Researcher: The target is the Holliday junction DNA helicase RuvA C-terminal domain-containing protein from a Hyphomicrobiales bacterium.

Target sequence: MIGFFSVKELGNHIGSGDEKSICSAPGVGAKVAKRIITELKDVYSDQSNNYYDEALTKRNSINSALINLGYSRTEALNLIQKIKSDINDGASIEDLIKEALRRSD

Starting minibinder: SMRERYREVLEGMVEYFARELGEDSKAYKKAKKILEKVRRGEASLEEIRRTKRSIAKENPEAIVEFFMAHPEKFLFRNN

Modelled complex:
């Protein structure tokens, strides 16, 4: 899981309670994600209050855009996973939405 | 309701495409056609979803520009 997320991304997801982002990791279902958040949120909540990741904001914006275009939550999650490296590399929201659309069936 | 949300998105698309691409554009005509079916109650939720995805895939730059013109409406969670 740490190799899937940066330390900063993981801390932001835990501190904000973003179960859906944590569920993106291989082998992490809803129960595991909830447990991770419950057990660690106090540790990371202080860090989240002092520091938010722009990559998380882009992820949430892309998810909202895809939902508004008629993709299911599962479809949106899968597309976001496919472009995760581009998100981490700092691609613009505009380019990320275009790439998600290109990769959708 | 999801149907109401999809109608709202389609109405925005039609207005944006008319203004920025013109009423002769394929994007406008396709968006207008499905919006009219929605207003008549003749479109299923899946038809609306499929058509919106098709418009977006055929017109990715225009869709992105539309969303970026209204980020609070389309890019922020439930705003």
């Amino acid at each position: 899981m740490i190799g899937f997320f940066s330390v900063k991304e993981l801390g932001n997801h835990i501190g904000s309670g973003d179960e859906k982002s944590i569920c993106s990791a291989p082998g992490v279902g809803a129960k595991v994600a909830k447990r991770i958040i419950t057990e660690l949120k106090d540790v990371y909540s202080d860090q989240s209050n002092n520091y938010y990741d722009e990559a998380l904001t882009k992820r949430n914006s892309i998810n909202s855009a895809l939902i508004n275009l008629g993709y299911s939550r599962t479809e949106a999650l899968n597309l976001i996973q496919k472009i995760k490296s581009d998100i981490n590399d700092g691609a613009s929201i505009e380019d990320l939405i275009k790439e998600a659309l290109r990769r959708s069936d | 309701s999801m149907r109401e949300r999809y109608r709202e998105v389609l109405e925005g698309m039609v207005e944006y495409f008319a203004r920025e691409l013109g009423e002769d554009s394929k994007a406008y005509k396709k968006a207008k056609k499905i919006l009219e079916k929605v207003r008549r109650g003749e479109a299923s939720l899946e038809e609306i979803r499929r058509t919106k995805r098709s418009i977006a895939k055929e017109n990715p730059e225009a869709i992105v520009e539309f969303f970026m013109a209204h980020p609070e409406k389309f890019l922020f969670r439930n705003n």

Modeller: All structures and outcomes here are computed predictions, not measurements.

Researcher: Is P60S+F67Q in the binder likely to harm binding?

Modeller: Yes, likely harmful, so the starting design remains the incumbent. In helix 4, Ser60 rests against target Leu101. Gln67 keeps phenylalanine's contacts with target Ala65 and Leu69 and hydrogen-bonds to Ala65's backbone, which may not repay burying a polar amide.

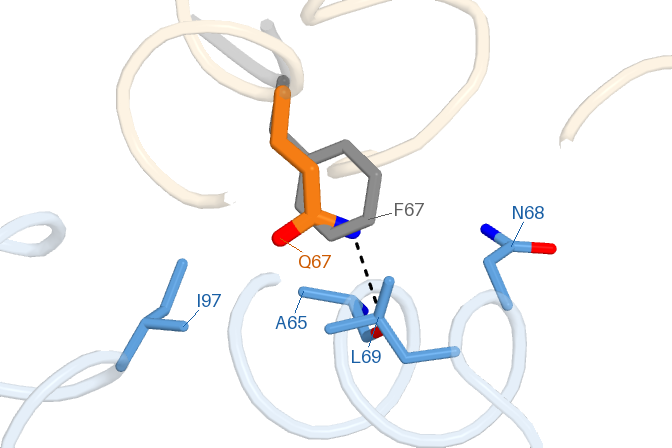
F67Q, with the old side chain gray, the new one orange, and target Ala65, Asn68, Leu69 and Ile97 blue. Dashes in these pictures mark polar contacts in a single prediction; some don't hold up in repeat predictions, and the text doesn't count them.

Researcher: Does R53Y+L75I+F76L reduce binding to the target?

Modeller: Yes, predicted binding falls sharply. In the incumbent, helix 3's Arg53 hydrogen-bonds to the target backbone at Leu69 and Gly70, helix 5's Leu75 meets target Ser61 and Ala65, and loop residue Phe76 is peripheral. The variant cannot be placed reliably, so its contacts are unknown.

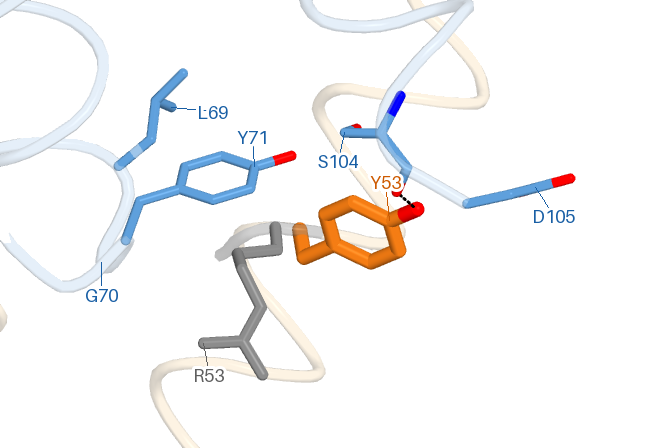
R53Y with target Leu69, Gly70, Tyr71, Ser104 and Asp105.

Researcher: Would M13F+R53F+M68T hurt how this binder sticks?

Modeller: Yes, it's predicted to hurt badly, leaving no dependable binding mode. Phenylalanine cannot make arginine's side-chain hydrogen bonds, a possible cause. But the trial also replaces binder Met68, against target Glu94, and helix 1's Met13, which grazes target Leu69.

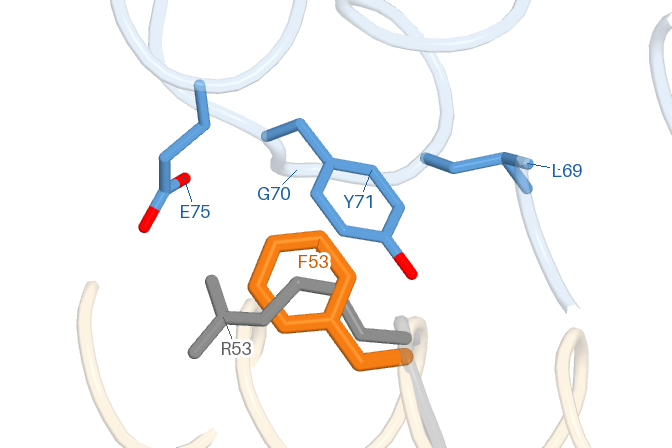
R53F overlaid on the earlier pose, with target Leu69, Gly70, Tyr71 and Glu75.

Researcher: Is F67L+L75Y likely to be harmful?

Modeller: No, likely neutral, and the incumbent stays. Binder Leu67 trades target Ala65 and Leu69 for Ile97. The larger Tyr75 reaches target Ser64 and Ile93 but loses the backbone hydrogen bond to Ser61. Gains and losses may cancel.

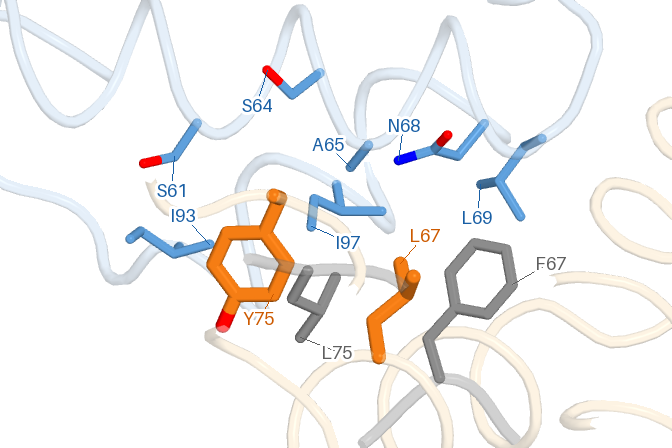
F67L+L75Y with target residues including Ser61, Ala65, Ile93 and Ile97.

Researcher: Does K52E+A56D+K73Q reduce binding?

Modeller: Yes, modelled binding drops steeply, with no trustworthy placement. In the incumbent's helix 3, Lys52 hydrogen-bonds to target Asn68's backbone and Ala56 nestles against target Leu69 and Leu101. Helix 5's Lys73 only skims Asn68. Carboxylates beside those leucines are plausibly costly to bury.

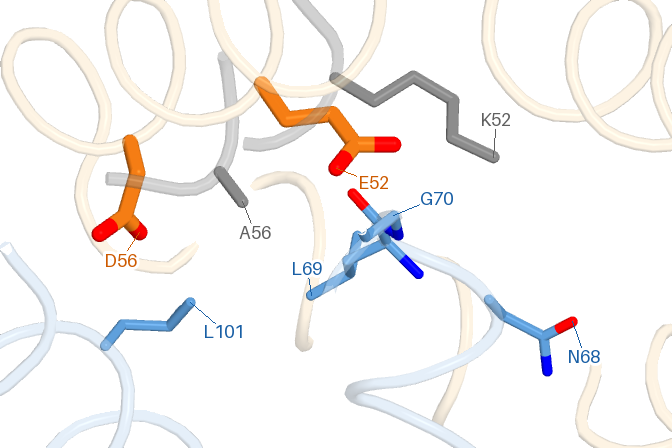
K52E+A56D overlaid on the earlier pose, with target Asn68, Leu69, Gly70 and Leu101.

Researcher: Would P60I+M68L+H70Y hurt the binder's hold?

Modeller: No, it's predicted to help, and this becomes the incumbent. Where Pro60 only brushes the target, Ile60 lies against Lys98, Leu101 and Arg102, and binder Lys57 gains hydrogen bonds to the last two backbones. Binder Leu68 still meets target Glu94, while loop residue Tyr70 makes no lasting contact. Isoleucine plausibly suits the leucine and the hydrocarbon stems of its basic neighbours, though its effect isn't isolated.

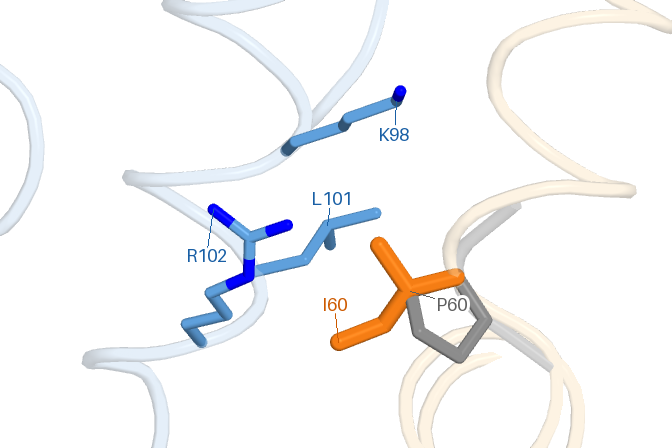
P60I with target Lys98, Leu101 and Arg102, the old binder overlaid on the new pose.

Researcher: Is R5G+I63L+V64A likely to harm binding?

Modeller: Yes, likely harmful. In helix 1, Gly5 loses arginine's hydrogen bond to target Asn68. In helix 4, Leu63 adds target Leu101, while Ala64 meets target Glu94, Ile97 and Lys98 with less bulk than valine. Binder Arg53 swaps its hydrogen bonds to the target backbone for a salt bridge with Glu75, possibly a poor exchange.

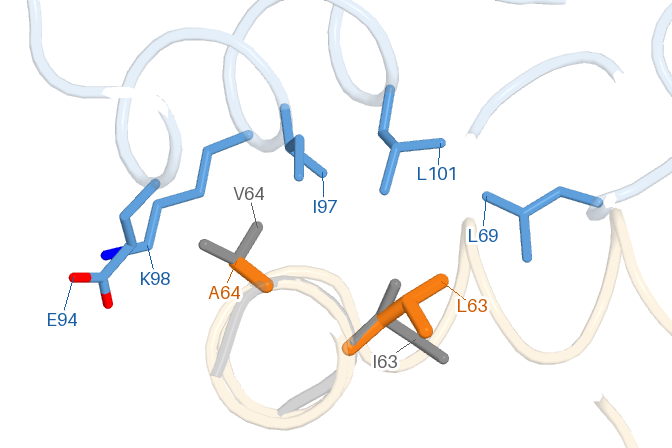
I63L+V64A with target Leu69, Glu94, Ile97, Lys98 and Leu101, the old binder overlaid.

Researcher: Does R5S+L75I+N78L reduce binding?

Modeller: Yes, it reduces predicted binding. Binder Ser5 also loses the bond to target Asn68, Ile75 moves from target Ala65 to Ser61, and loop position 78 stays uninvolved. The binder shifts as a whole, so the missing bond is only one candidate cause.

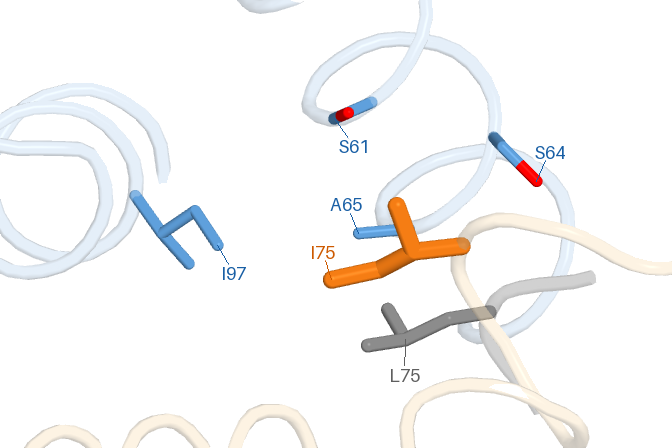
L75I with target Ser61, Ser64, Ala65 and Ile97.

Researcher: Would R49H+V64E+F67V hurt how it sticks?

Modeller: Yes, it's predicted to hurt greatly. The binder repositions, helix 3's His49 only grazes target Gly70, where arginine rests, and Val67 exchanges target Ala65 for Ile97. Glu64 keeps valine's neighbours but puts negative charge beside target Glu94 and hydrophobic Ile97, probably a mismatch.

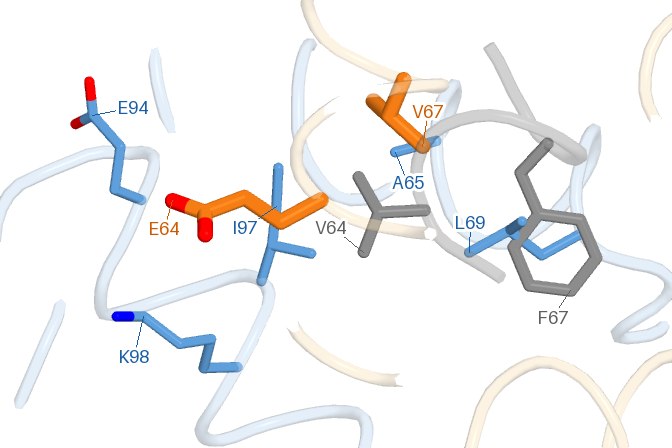
V64E+F67V with target Ala65, Leu69, Glu94, Ile97 and Lys98.

Researcher: Is R53A+F74L likely to be harmful?

Modeller: Yes, it's expected to be very harmful. Binder Ala53 keeps the main-chain bond to target Leu69 but loses both the hydrogen bond and the packing at Gly70. Helix 5's Leu74 gains target Ala65 and Leu69 as binder Phe67 loses them. Either change could matter.

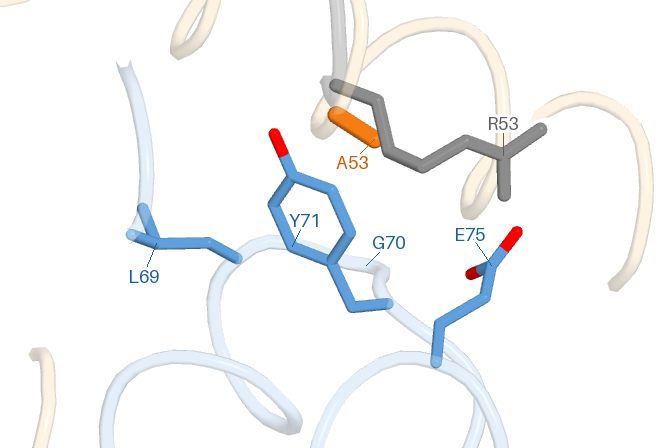
R53A with target Leu69, Gly70, Tyr71 and Glu75.

Researcher: Does A56N+F67K+L75P reduce binding?

Modeller: Yes, predicted binding is far weaker, and no credible complex emerges. The replaced binder residues cover target Ala65 and Leu69. Asparagine and lysine probably suit that nonpolar patch poorly, and proline may distort helix 5.

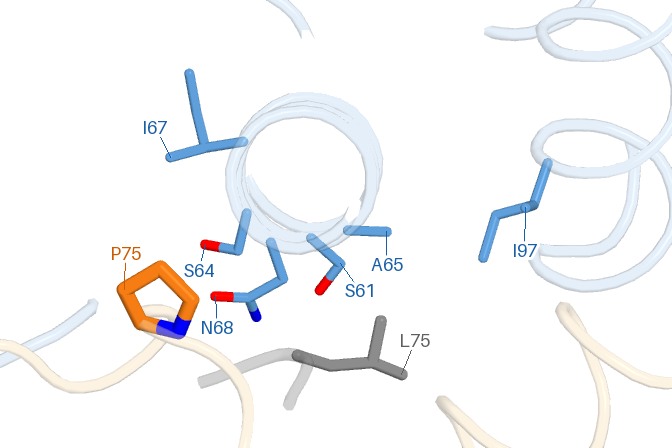
L75P overlaid on the earlier pose, with target residues including Ser61, Ser64 and Ala65.

Researcher: Would K30R+I63T+F67L hurt the binder's grip?

Modeller: No, it's expected to help, and all three substitutions are kept. Position 30, in helix 2, remains off the interface. Binder Thr63 and Leu67 retain target Leu69 with smaller side chains, and Leu67 gives up Ala65. No new contact explains the gain.

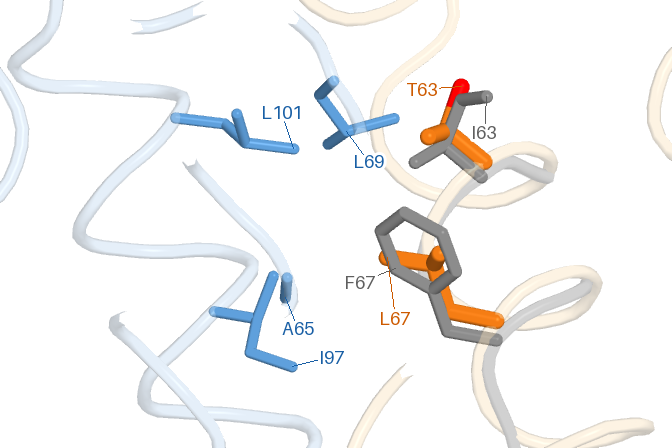
I63T+F67L with target Ala65, Leu69, Ile97 and Leu101.

Researcher: Is E23K+K52L likely to harm binding?

Modeller: No, likely beneficial, giving a new incumbent. Binder Leu52 gives up lysine's hydrogen bond to target Asn68 but stays against Leu69, and binder Ala56 regains target Leu101. Leucine against leucine may be the better match, although loop residue Lys23 could contribute without stable contact.

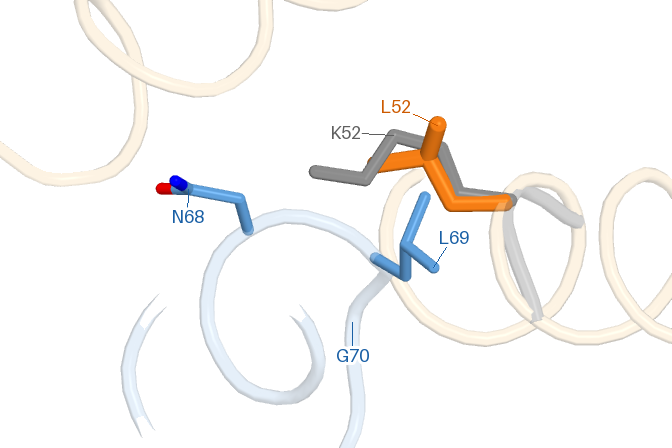
K52L with target Asn68, Leu69 and Gly70.

Researcher: Does R7E+A31S reduce binding?

Modeller: No, predicted binding holds, and the incumbent is retained. These positions, in binder helices 1 and 2, make no persistent target contact before or after, which probably explains the tolerance.

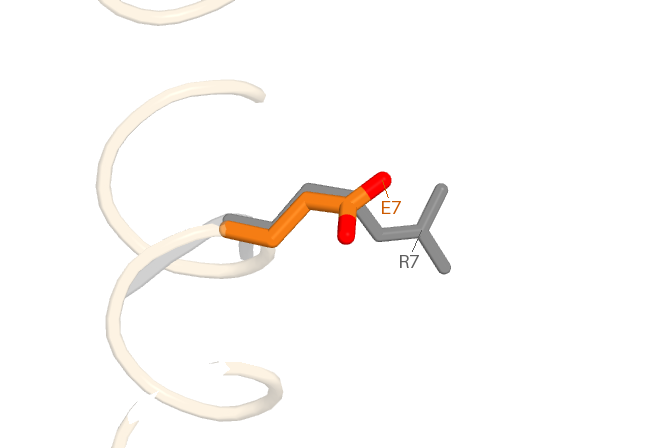
R7E, with no target residue near enough to draw.

Researcher: Would R49Q+L67Y hurt how it sticks?

Modeller: Yes, it's predicted to hurt. Binder Gln49 keeps target Gly70, but Tyr67 leaves target Leu69 for Ala65, Ile93 and Ile97. Binder Leu75 loses its hold on target Ser61 and Ala65, perhaps displaced by the hydroxyl-bearing ring.

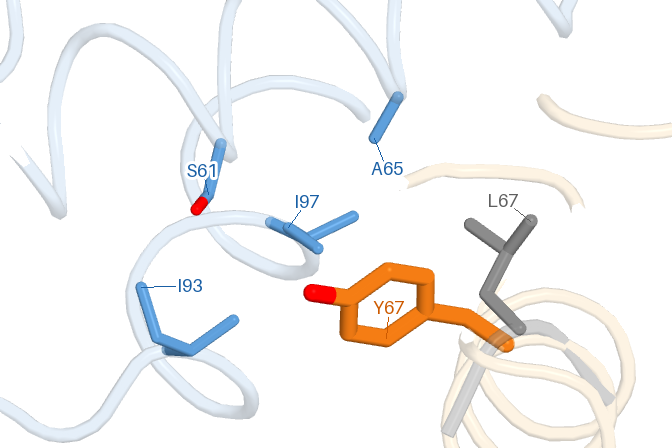
L67Y with target Ser61, Ala65, Ile93 and Ile97, the old binder overlaid.

Researcher: Is R5Y+R53T+E61L likely to be harmful?

Modeller: Yes, the predicted harm is large. The binder moves, and none of the new residues engages the target consistently. Helix 4's Glu61 is marginal to begin with, so losing the arginines' hydrogen bonds to target Asn68, Leu69 and Gly70 seems the likelier cause.

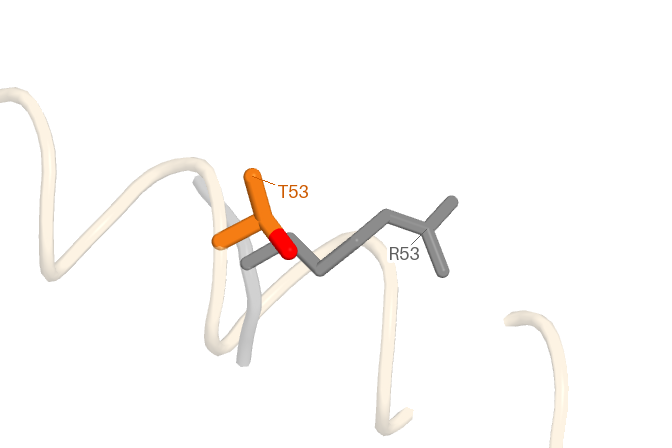
R53T with the old binder overlaid and no target residue near enough to draw.

Researcher: Which design comes out best?

Modeller: The one carrying E23K+K30R+K52L+P60I+I63T+F67L+M68L+H70Y. It has a confidently modelled interface and is predicted to bind far better than the start.

Final sequence: SMRERYREVLEGMVEYFARELGKDSKAYKRAKKILEKVRRGEASLEEIRRTLRSIAKENIEATVEFLLAYPEKFLFRNN

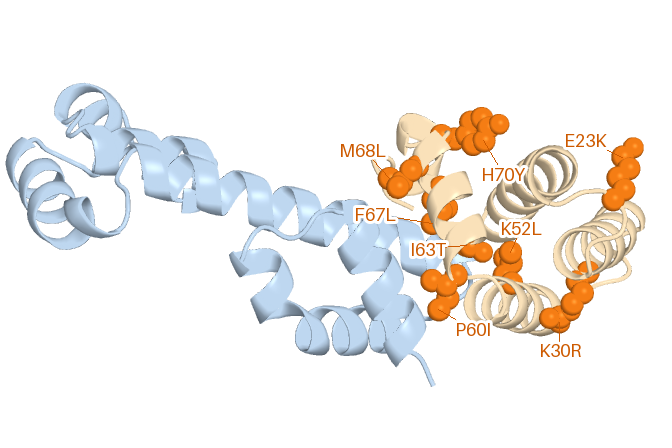
The final complex, with the target pale blue, the binder pale orange and side chains changed from the start as orange spheres.

Researcher: What does this target want from a binder?

Modeller: The predictions favor mostly nonpolar cover over target Leu69, from binder Leu52, Ala56, Thr63 and Leu67. Alongside, they favor aliphatic side chains, Ile60, Val64 and Leu68, against the target helix bearing Glu94 through Arg102. Hydrogen bonds surround this core: binder Arg5 to target Asn68, Arg53 to the target backbone at Leu69 and Gly70, and Lys57 to that at Leu101, Arg102 and Ser104. The binder's own backbone at Phe74, Leu75 and Arg77 holds target Asn68, Ser61 and Ser64, respectively.

The predictions disfavor replacing binder Arg53 or Arg5, putting acids at 56 or 64, and putting glutamine, lysine or tyrosine at 67. Because every trial combines substitutions, each of these preferences is an inference.